# Reading a Helical Minibinder Interface on a Bacterial Nucleotidyltransferase Domain

The target is a polymerase nucleotidyl transferase domain-containing protein from Bacteria. The binder is an 82-residue helical minibinder. Every verdict on binding here comes from scoring the interfaces of predicted structures, so nothing below has been measured.

Target sequence: MDKKEILEAISRQKLYLHEKYHVKNIGVFGSVARDEQTENSDVDVLVEFESPIGFFEFVRMEDFLSGILRKKVDLVSRKALKSAMKDDVLKETIYV

Starting design: SRREIRYLIRKAFKEVRRARDGEPYADYDPKDVVREIVRGAMEVLRGDEEKVERLREIMDRVDGASVEELLDLLEEVMEIVQ

In the starting design, two binder helices and the loop between them hold the target. Helix 1 lies along a target helix: Ile5 and Leu8 rest against target Phe56, Leu8 also meets Val59, Tyr7 hydrogen-bonds to Asp63, and Lys11 forms a salt bridge with Glu62. In the loop, Tyr25 lies by strand residue Val76 and pairs backbone to backbone with Ser77, while Tyr28 reaches Gly54 and Phe55. From helix 2, Val33, Glu36 and Ile37 face Phe55 and Phe56.

Each variant is built on the best design so far and compared with it. Its changes are carried forward only if it ranks higher.

## 1. P24F + E36F

Loop residue Pro24 only grazes target Ala80. Glu36, on helix 2, lies against Phe55 and Phe56, and its side chain hydrogen-bonds to their backbone. What happens when both become phenylalanine?

The pair is predicted to be damaging, so the starting design stands. Phe36 still covers Phe55 and Phe56, but the hydrogen bonds are gone. A likely reason is that phenylalanine has no polar group to replace them, though P24F may contribute.

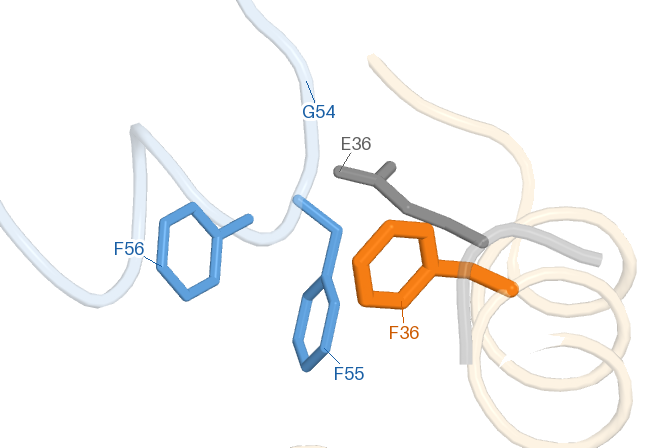
Close-up of E36F, with the old side chain gray, the new one orange and target residues Gly54, Phe55 and Phe56 blue. Throughout, dashed lines are the polar contacts of just the one model drawn; some don't hold up in repeat predictions, and the text doesn't count them.

## 2. K11R + V33W

Lys11 on helix 1 touches Val59 and forms a salt bridge with Glu62. Val33 on helix 2 rests against Phe55.

This variant is predicted to be strongly damaging, and the best design so far is unchanged. Its modelled complex is too uncertain for contacts to be read. Since K11R keeps the positive charge, the bulk of tryptophan at position 33 is the likelier problem, but the two are not separated.

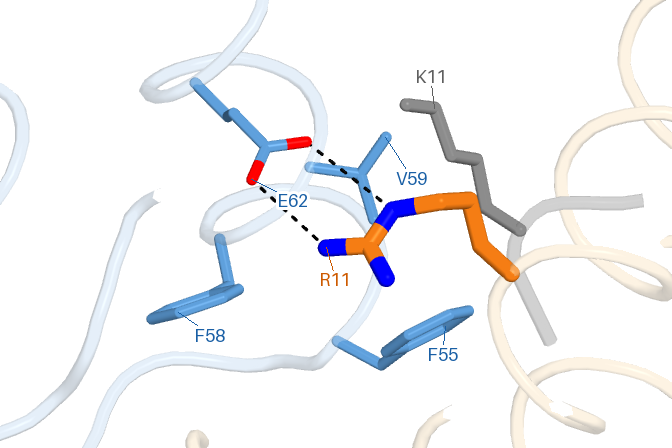
Close-up of K11R beside target residues Phe55, Phe58, Val59 and Glu62.

## 3. L8W + D27G

Leu8, on helix 1, covers Phe56 and Val59. Asp27, in the loop, sits against Lys79 and Ala80.

Together the changes are predicted to be strongly advantageous, and both are carried forward. Trp8 keeps its two neighbors and adds Arg60, while Gly27 merely skims Lys79 and Ala80. Lys14 now forms salt bridges with Glu62 and Asp74, and Arg18 joins Asp74. The larger aromatic surface of tryptophan may help, but the glycine could matter as much.

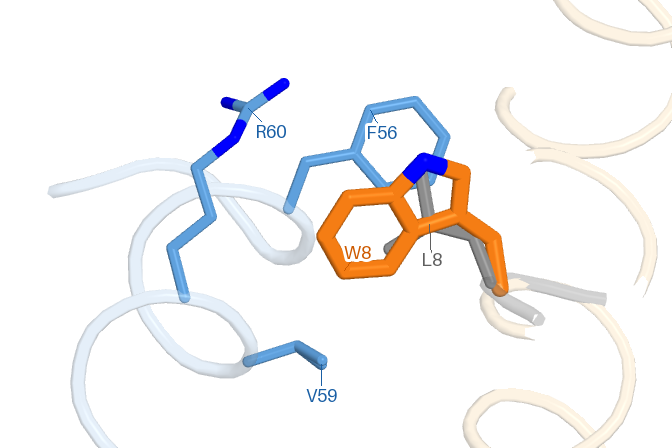
Close-up of L8W beside target residues Phe56, Val59 and Arg60.

## 4. I5M + W8L

Ile5, near the start of helix 1, now has no steady target contact. Trp8 covers Phe56, Val59 and Arg60.

Reverting position 8 while changing position 5 is predicted to be damaging; the best design so far keeps Ile5 and Trp8. Met5 just brushes Phe56, and Leu8 loses Arg60. Glu4 does gain a salt bridge with Arg60, but Lys14 loses its bridge to Glu62. Leucine's smaller surface may explain part of the drop.

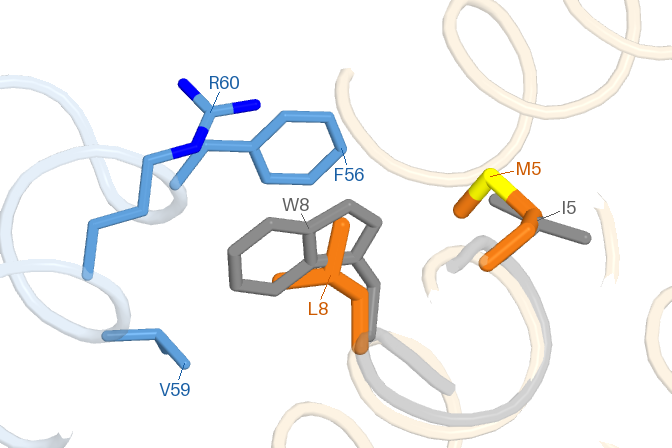
Close-up of W8L and I5M beside target residues Phe56, Val59 and Arg60.

## 5. Y25R + I37V

In the current best design, loop residue Tyr25 lies against Phe58, Glu62 and Leu75, hydrogen-bonds to Glu62, and keeps its backbone pairing with Ser77. Ile37, on helix 2, covers Phe56.

The variant is predicted to be strongly damaging and is not carried forward. No contacts can be trusted in its model. Charge alone does not explain the result, because arginine should suit the acidic Glu62 and Asp74 nearby.

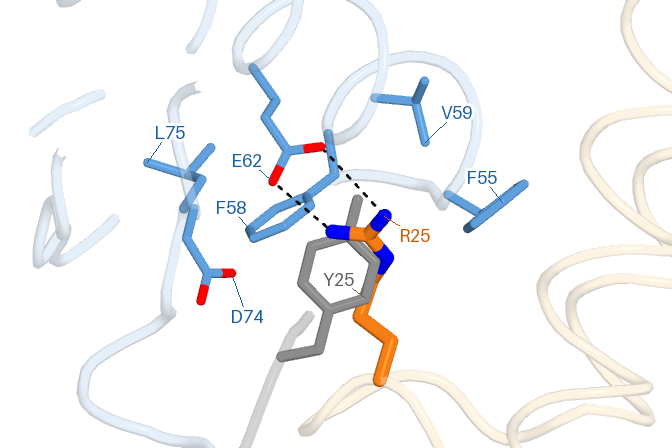
Close-up of Y25R beside target residues Phe55, Phe58, Val59, Glu62, Asp74 and Leu75.

## 6. E23K + Y25R + Y28P

Glu23 has no steady contact with the target. Tyr25 has the contacts just described, and Tyr28 touches Gly54 and Phe55 while its side chain hydrogen-bonds to the backbone of Ile53.

Changing all three loop residues is predicted to be strongly damaging, so the best design so far remains. The new contacts cannot be read with confidence. Proline cannot replace tyrosine's side-chain hydrogen bond, which may be one cost among several.

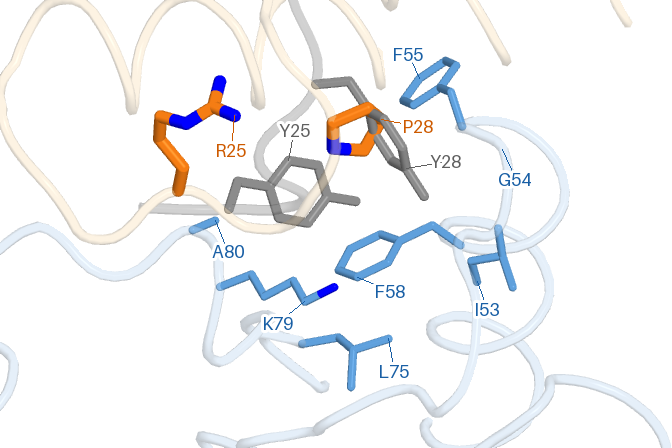
Close-up of Y25R and Y28P beside target residues Ile53, Gly54, Phe55, Phe58, Leu75, Lys79 and Ala80.

## 7. Y25T + Y28E + R54A

The same two loop tyrosines change again, this time to threonine and glutamate. Arg54, on helix 3, has no steady target contact.

Again the prediction is strongly damaging, and nothing is carried forward. The model gives no dependable contacts. Neither loop replacement restores an aromatic surface or offers a positive charge to Glu62 and Asp74, which may be why the loop fares poorly.

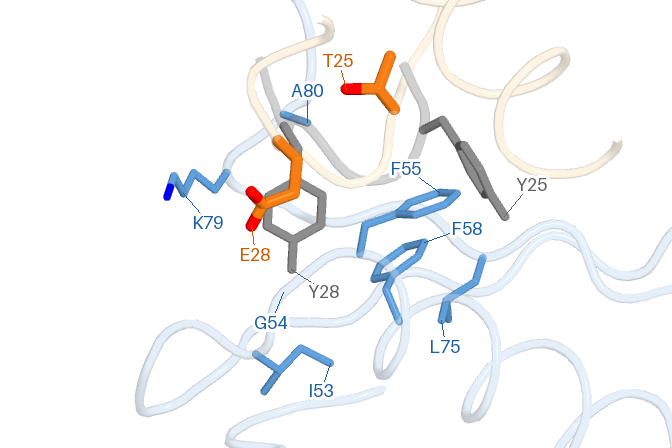
Close-up of Y25T and Y28E beside target residues Ile53, Gly54, Phe55, Phe58, Leu75, Lys79 and Ala80.

## 8. I5M + Y25R

Ile5 still lacks a steady contact, and Tyr25 still bridges Phe58, Glu62 and Leu75.

This pairing is predicted to be strongly damaging; the best design so far is retained. Here the new contacts are readable. Arg25 forms a salt bridge with Asp74, touches Val76 and keeps the Ser77 backbone pairing, while Met5 grazes Phe56. Lys14 loses both of its salt bridges. The charge match at Asp74 makes sense, so the contacts do not fully explain so large a drop.

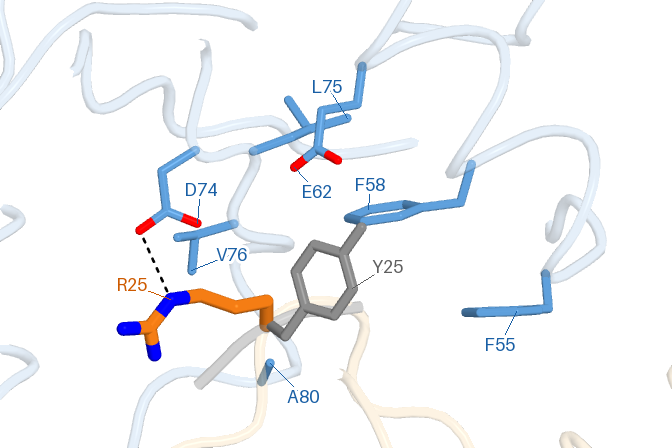
Close-up of Y25R beside target residues Phe55, Phe58, Glu62, Asp74, Leu75, Val76 and Ala80.

## 9. W8L + I37V

Trp8 covers Phe56, Val59 and Arg60, and Ile37 covers Phe56.

The combination is predicted to be damaging, leaving the best design so far in place. Val37 holds on to Phe56, while Leu8 gives up Arg60. Glu4 gains a salt bridge with Arg60 and Ile5 meets Phe56, but Lys14 loses its bridges to Glu62 and Asp74. As in variant 4, leucine's smaller surface is a plausible cost.

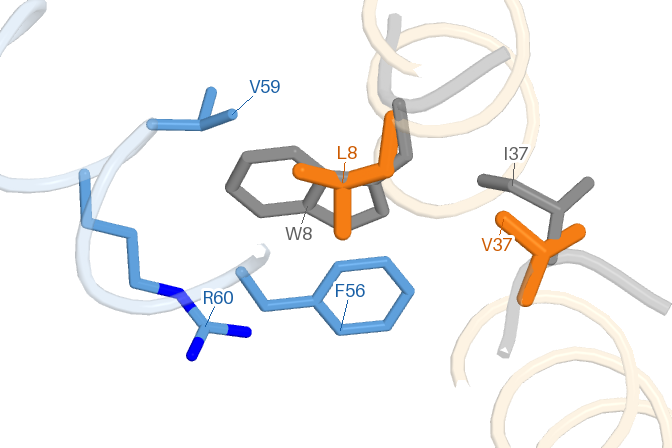
Close-up of W8L and I37V beside target residues Phe56, Val59 and Arg60.

## 10. Y25E + A26T + I37V

Tyr25 hydrogen-bonds to Glu62, its neighbor Ala26 rests on Phe55 and Phe58, and Ile37 covers Phe56.

The triple change is predicted to be strongly damaging and is dropped. Its contacts are too uncertain to describe. Glutamate at position 25 would put a negative charge near the acidic Glu62 and Asp74, so repulsion is a reasonable suspicion.

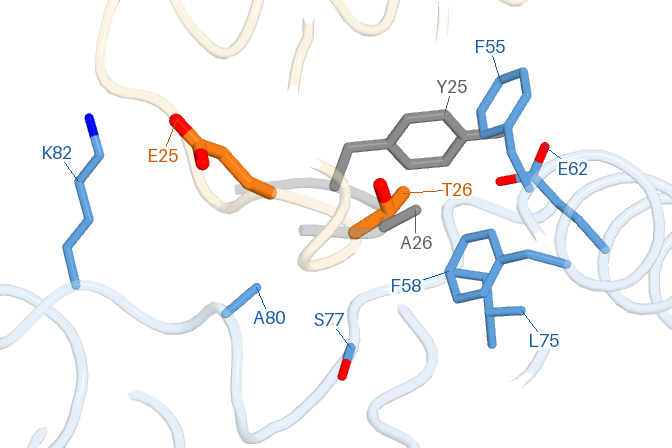
Close-up of Y25E and A26T beside target residues Phe55, Phe58, Glu62, Leu75, Ser77, Ala80 and Lys82.

## 11. Y25R + Y28P

This is variant 6 without E23K: Tyr25 gives up its place by Glu62 and Leu75, and Tyr28 its place by Gly54 and Phe55.

The pair is still predicted to be strongly damaging, and the best design so far keeps both tyrosines. E23K is therefore not needed for the loss. No reliable contacts show which of the two changes matters more, or why.

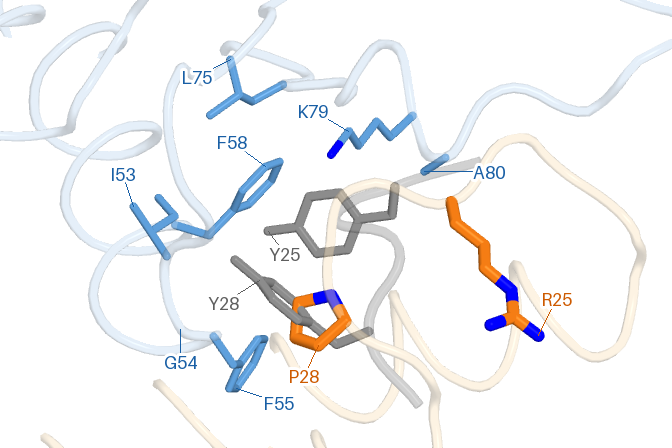
Close-up of Y25R and Y28P beside target residues Ile53, Gly54, Phe55, Phe58, Leu75, Lys79 and Ala80.

## 12. G22A + V33T

Gly22, at the start of the loop, only skims Lys82. Val33 rests against Phe55.

The outcome is predicted to be strongly damaging, so neither change is kept. The model does not place the new side chains reliably. Threonine is close to valine in size but more polar, which may suit the greasy face of Phe55 less well; G22A remains a possible contributor.

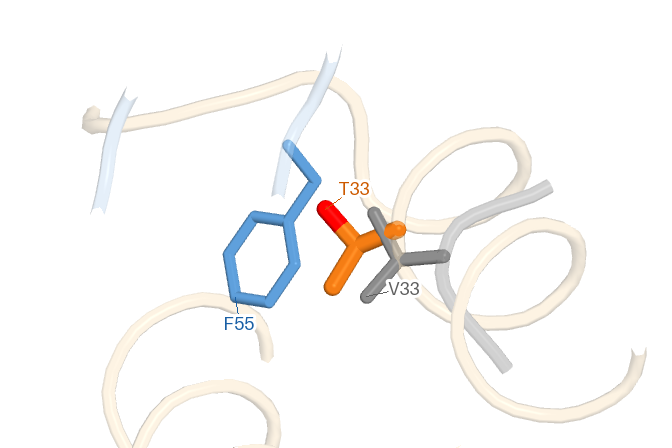
Close-up of V33T beside target residue Phe55.

## 13. Y28P + G27F

Gly27 barely meets Lys79 and Ala80, while Tyr28 lies on Gly54 and Phe55 and hydrogen-bonds to the backbone of Ile53.

Swapping in proline and phenylalanine is predicted to be strongly damaging; the best design so far is unchanged. Phe27 now covers Gly54, Phe55 and Phe58, and Pro28 is left skimming Lys79 and Ala80. Arg18 loses its salt bridge with Asp74. A large ring at position 27 may disturb the loop more than its new contacts repay.

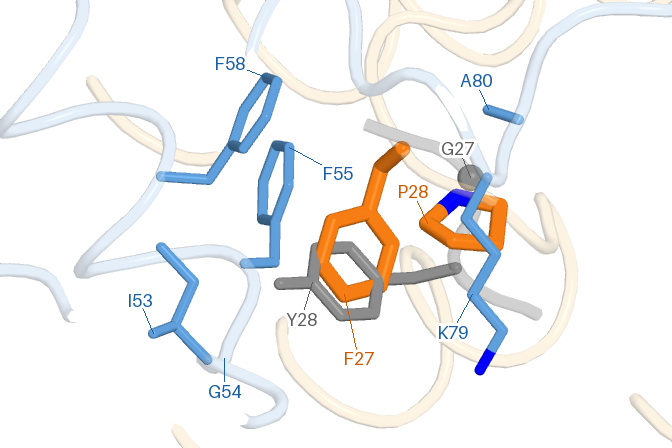
Close-up of Y28P and G27F beside target residues Ile53, Gly54, Phe55, Phe58, Lys79 and Ala80.

## 14. R18K + V33I

Arg18, on helix 1, forms a salt bridge with Asp74, and Val33 touches Phe55. Both replacements are chemically similar to the originals.

Even so, the variant is predicted to be strongly damaging and is not adopted. Lys18 keeps the salt bridge and Ile33 keeps Phe55. Elsewhere, Tyr25 loses Phe58 and its hydrogen bond to Glu62. The contacts offer no clear reason for a loss this large.

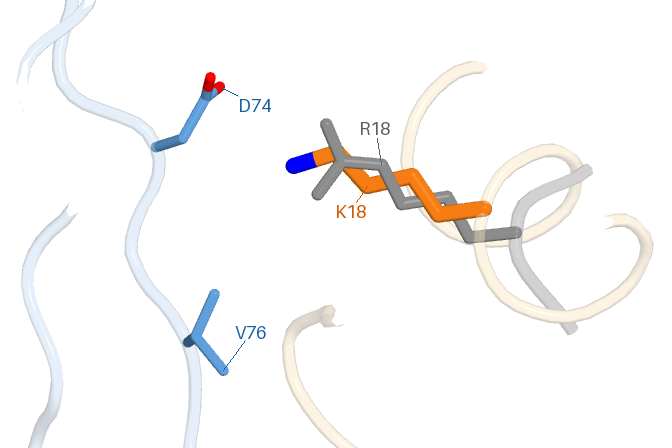
Close-up of R18K beside target residues Asp74 and Val76.

## 15. W8L + Y25R + V67I

Trp8 covers Phe56, Val59 and Arg60; Tyr25 lies against Phe58, Glu62 and Leu75; Val67, on helix 4, has no steady target contact.

This trio is predicted to be advantageous, and all three changes are carried forward. Arg25 forms a salt bridge with Asp74 and keeps the Ser77 backbone pairing. Leu8 retains Phe56 and Val59, Glu4 bridges to Arg60, and Ile67 stays clear of the target. Opposite charges at Arg25 and Asp74 probably help, but variant 8 had the same salt bridge and fell, so the benefit seems to depend on the company it keeps.

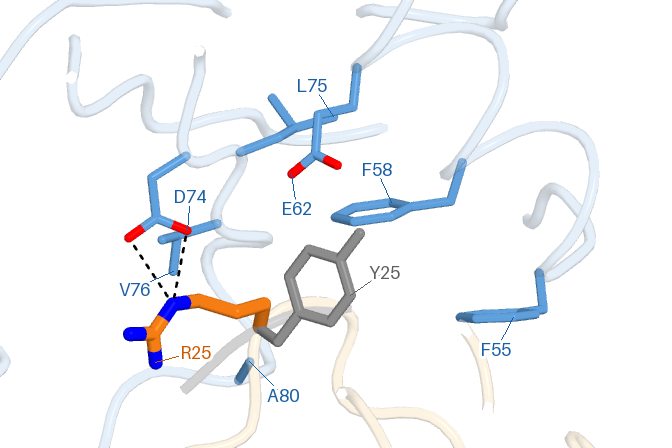
Close-up of Y25R beside target residues Phe55, Phe58, Glu62, Asp74, Leu75, Val76 and Ala80.

## 16. Y28P + I37V

In the new best design, Tyr28 touches Ile53, Gly54, Phe55, Phe58 and Lys79, and hydrogen-bonds to the backbone of Ile53 and Gly54. Ile37 covers Phe56.

The two changes are predicted to be advantageous together, and both are kept. Pro28 holds only Gly54 and Phe55, Val37 still meets Phe56, and Arg25 adds contact with Val76. Position 28 touches less than before, so the contacts alone do not explain the gain.

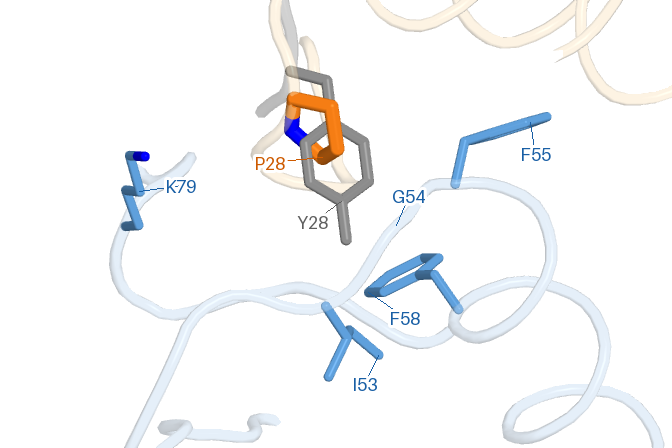
Close-up of Y28P beside target residues Ile53, Gly54, Phe55, Phe58 and Lys79.

## 17. E36K + V37A

Glu36 touches Gly54, Phe55 and Phe56, with side-chain hydrogen bonds to the backbone of the two phenylalanines. Val37 covers Phe56.

Altering these neighbors is predicted to be strongly damaging, and the best design so far keeps them. The variant's own contacts cannot be trusted. Lysine reverses the charge and alanine offers less hydrophobic surface, so either change could be costly.

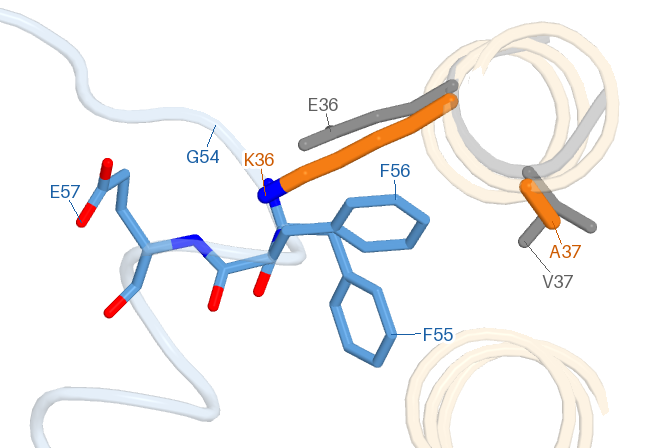
Close-up of E36K and V37A, with the variant laid onto the earlier design's pose, beside target residues Gly54, Phe55, Phe56 and Glu57.

## 18. A12W + R25Q

Ala12, on helix 1, rests against Phe55. Arg25 forms its salt bridge with Asp74, touches Val76 and pairs through its backbone with Ser77.

The variant is predicted to be strongly damaging and is rejected. No contacts can be read reliably. Glutamine has no charge with which to keep the salt bridge, and tryptophan is far larger than alanine; the two effects are not separated.

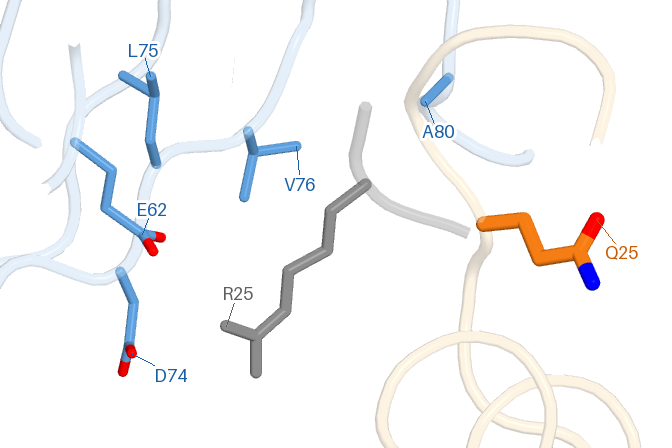
Close-up of R25Q, with the variant laid onto the earlier design's pose, beside target residues Glu62, Asp74, Leu75, Val76 and Ala80.

## The overall best design

Variant 16 is the overall best, and it is predicted to be strongly advantageous over the start. It carries Y25R, D27G, Y28P, I37V and V67I; position 8 is leucine again.

Final design: SRREIRYLIRKAFKEVRRARDGEPRAGPDPKDVVREVVRGAMEVLRGDEEKVERLREIMDRVDGASIEELLDLLEEVMEIVQ

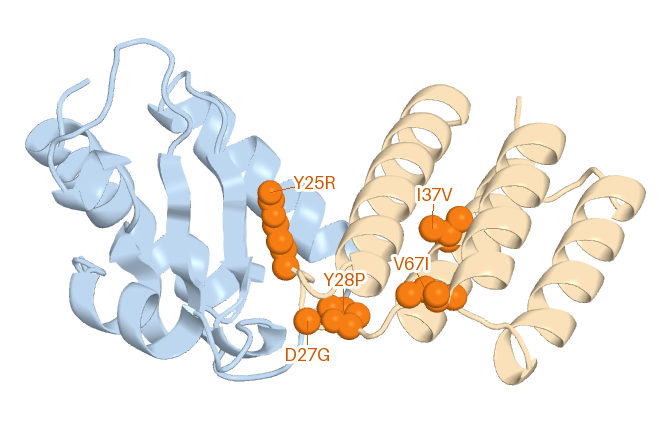
The whole final complex, with the target pale blue, the binder pale orange and the side chains that differ from the start shown as orange spheres.

## What this target wants from a binder

The predictions favor a hydrophobic surface against target Phe55, Phe56 and Val59. In the final design, binder Ile5, Leu8, Ala12, Val33 and Val37 supply it. Position 8 accepts leucine or tryptophan, depending on the rest of the design. Valine is the safest choice at position 33: tryptophan, threonine and isoleucine all appear in losing variants, though never alone. Position 37 accepts isoleucine or valine, while alanine is doubtful.

Polar side chains matter around that patch. The predictions favor glutamate at position 36, where it hydrogen-bonds to the backbone of Phe55 and Phe56; both replacements lose, each alongside another change. On helix 1, Glu4, Tyr7 and Lys11 pair with target Arg60, Asp63 and Glu62.

In the loop, arginine at position 25 suits Asp74 in the final setting, although it loses in several earlier ones. Proline at position 28 behaves the same way. Glycine at position 27 belongs to every improved design, and the one bulky replacement there fares badly. The predictions advise against acidic residues near Glu62 and Asp74, and against oversized side chains facing Phe55. They also favor retesting a loop change when its surroundings change, because Y25R and Y28P lose together in one background and are both present in the best design.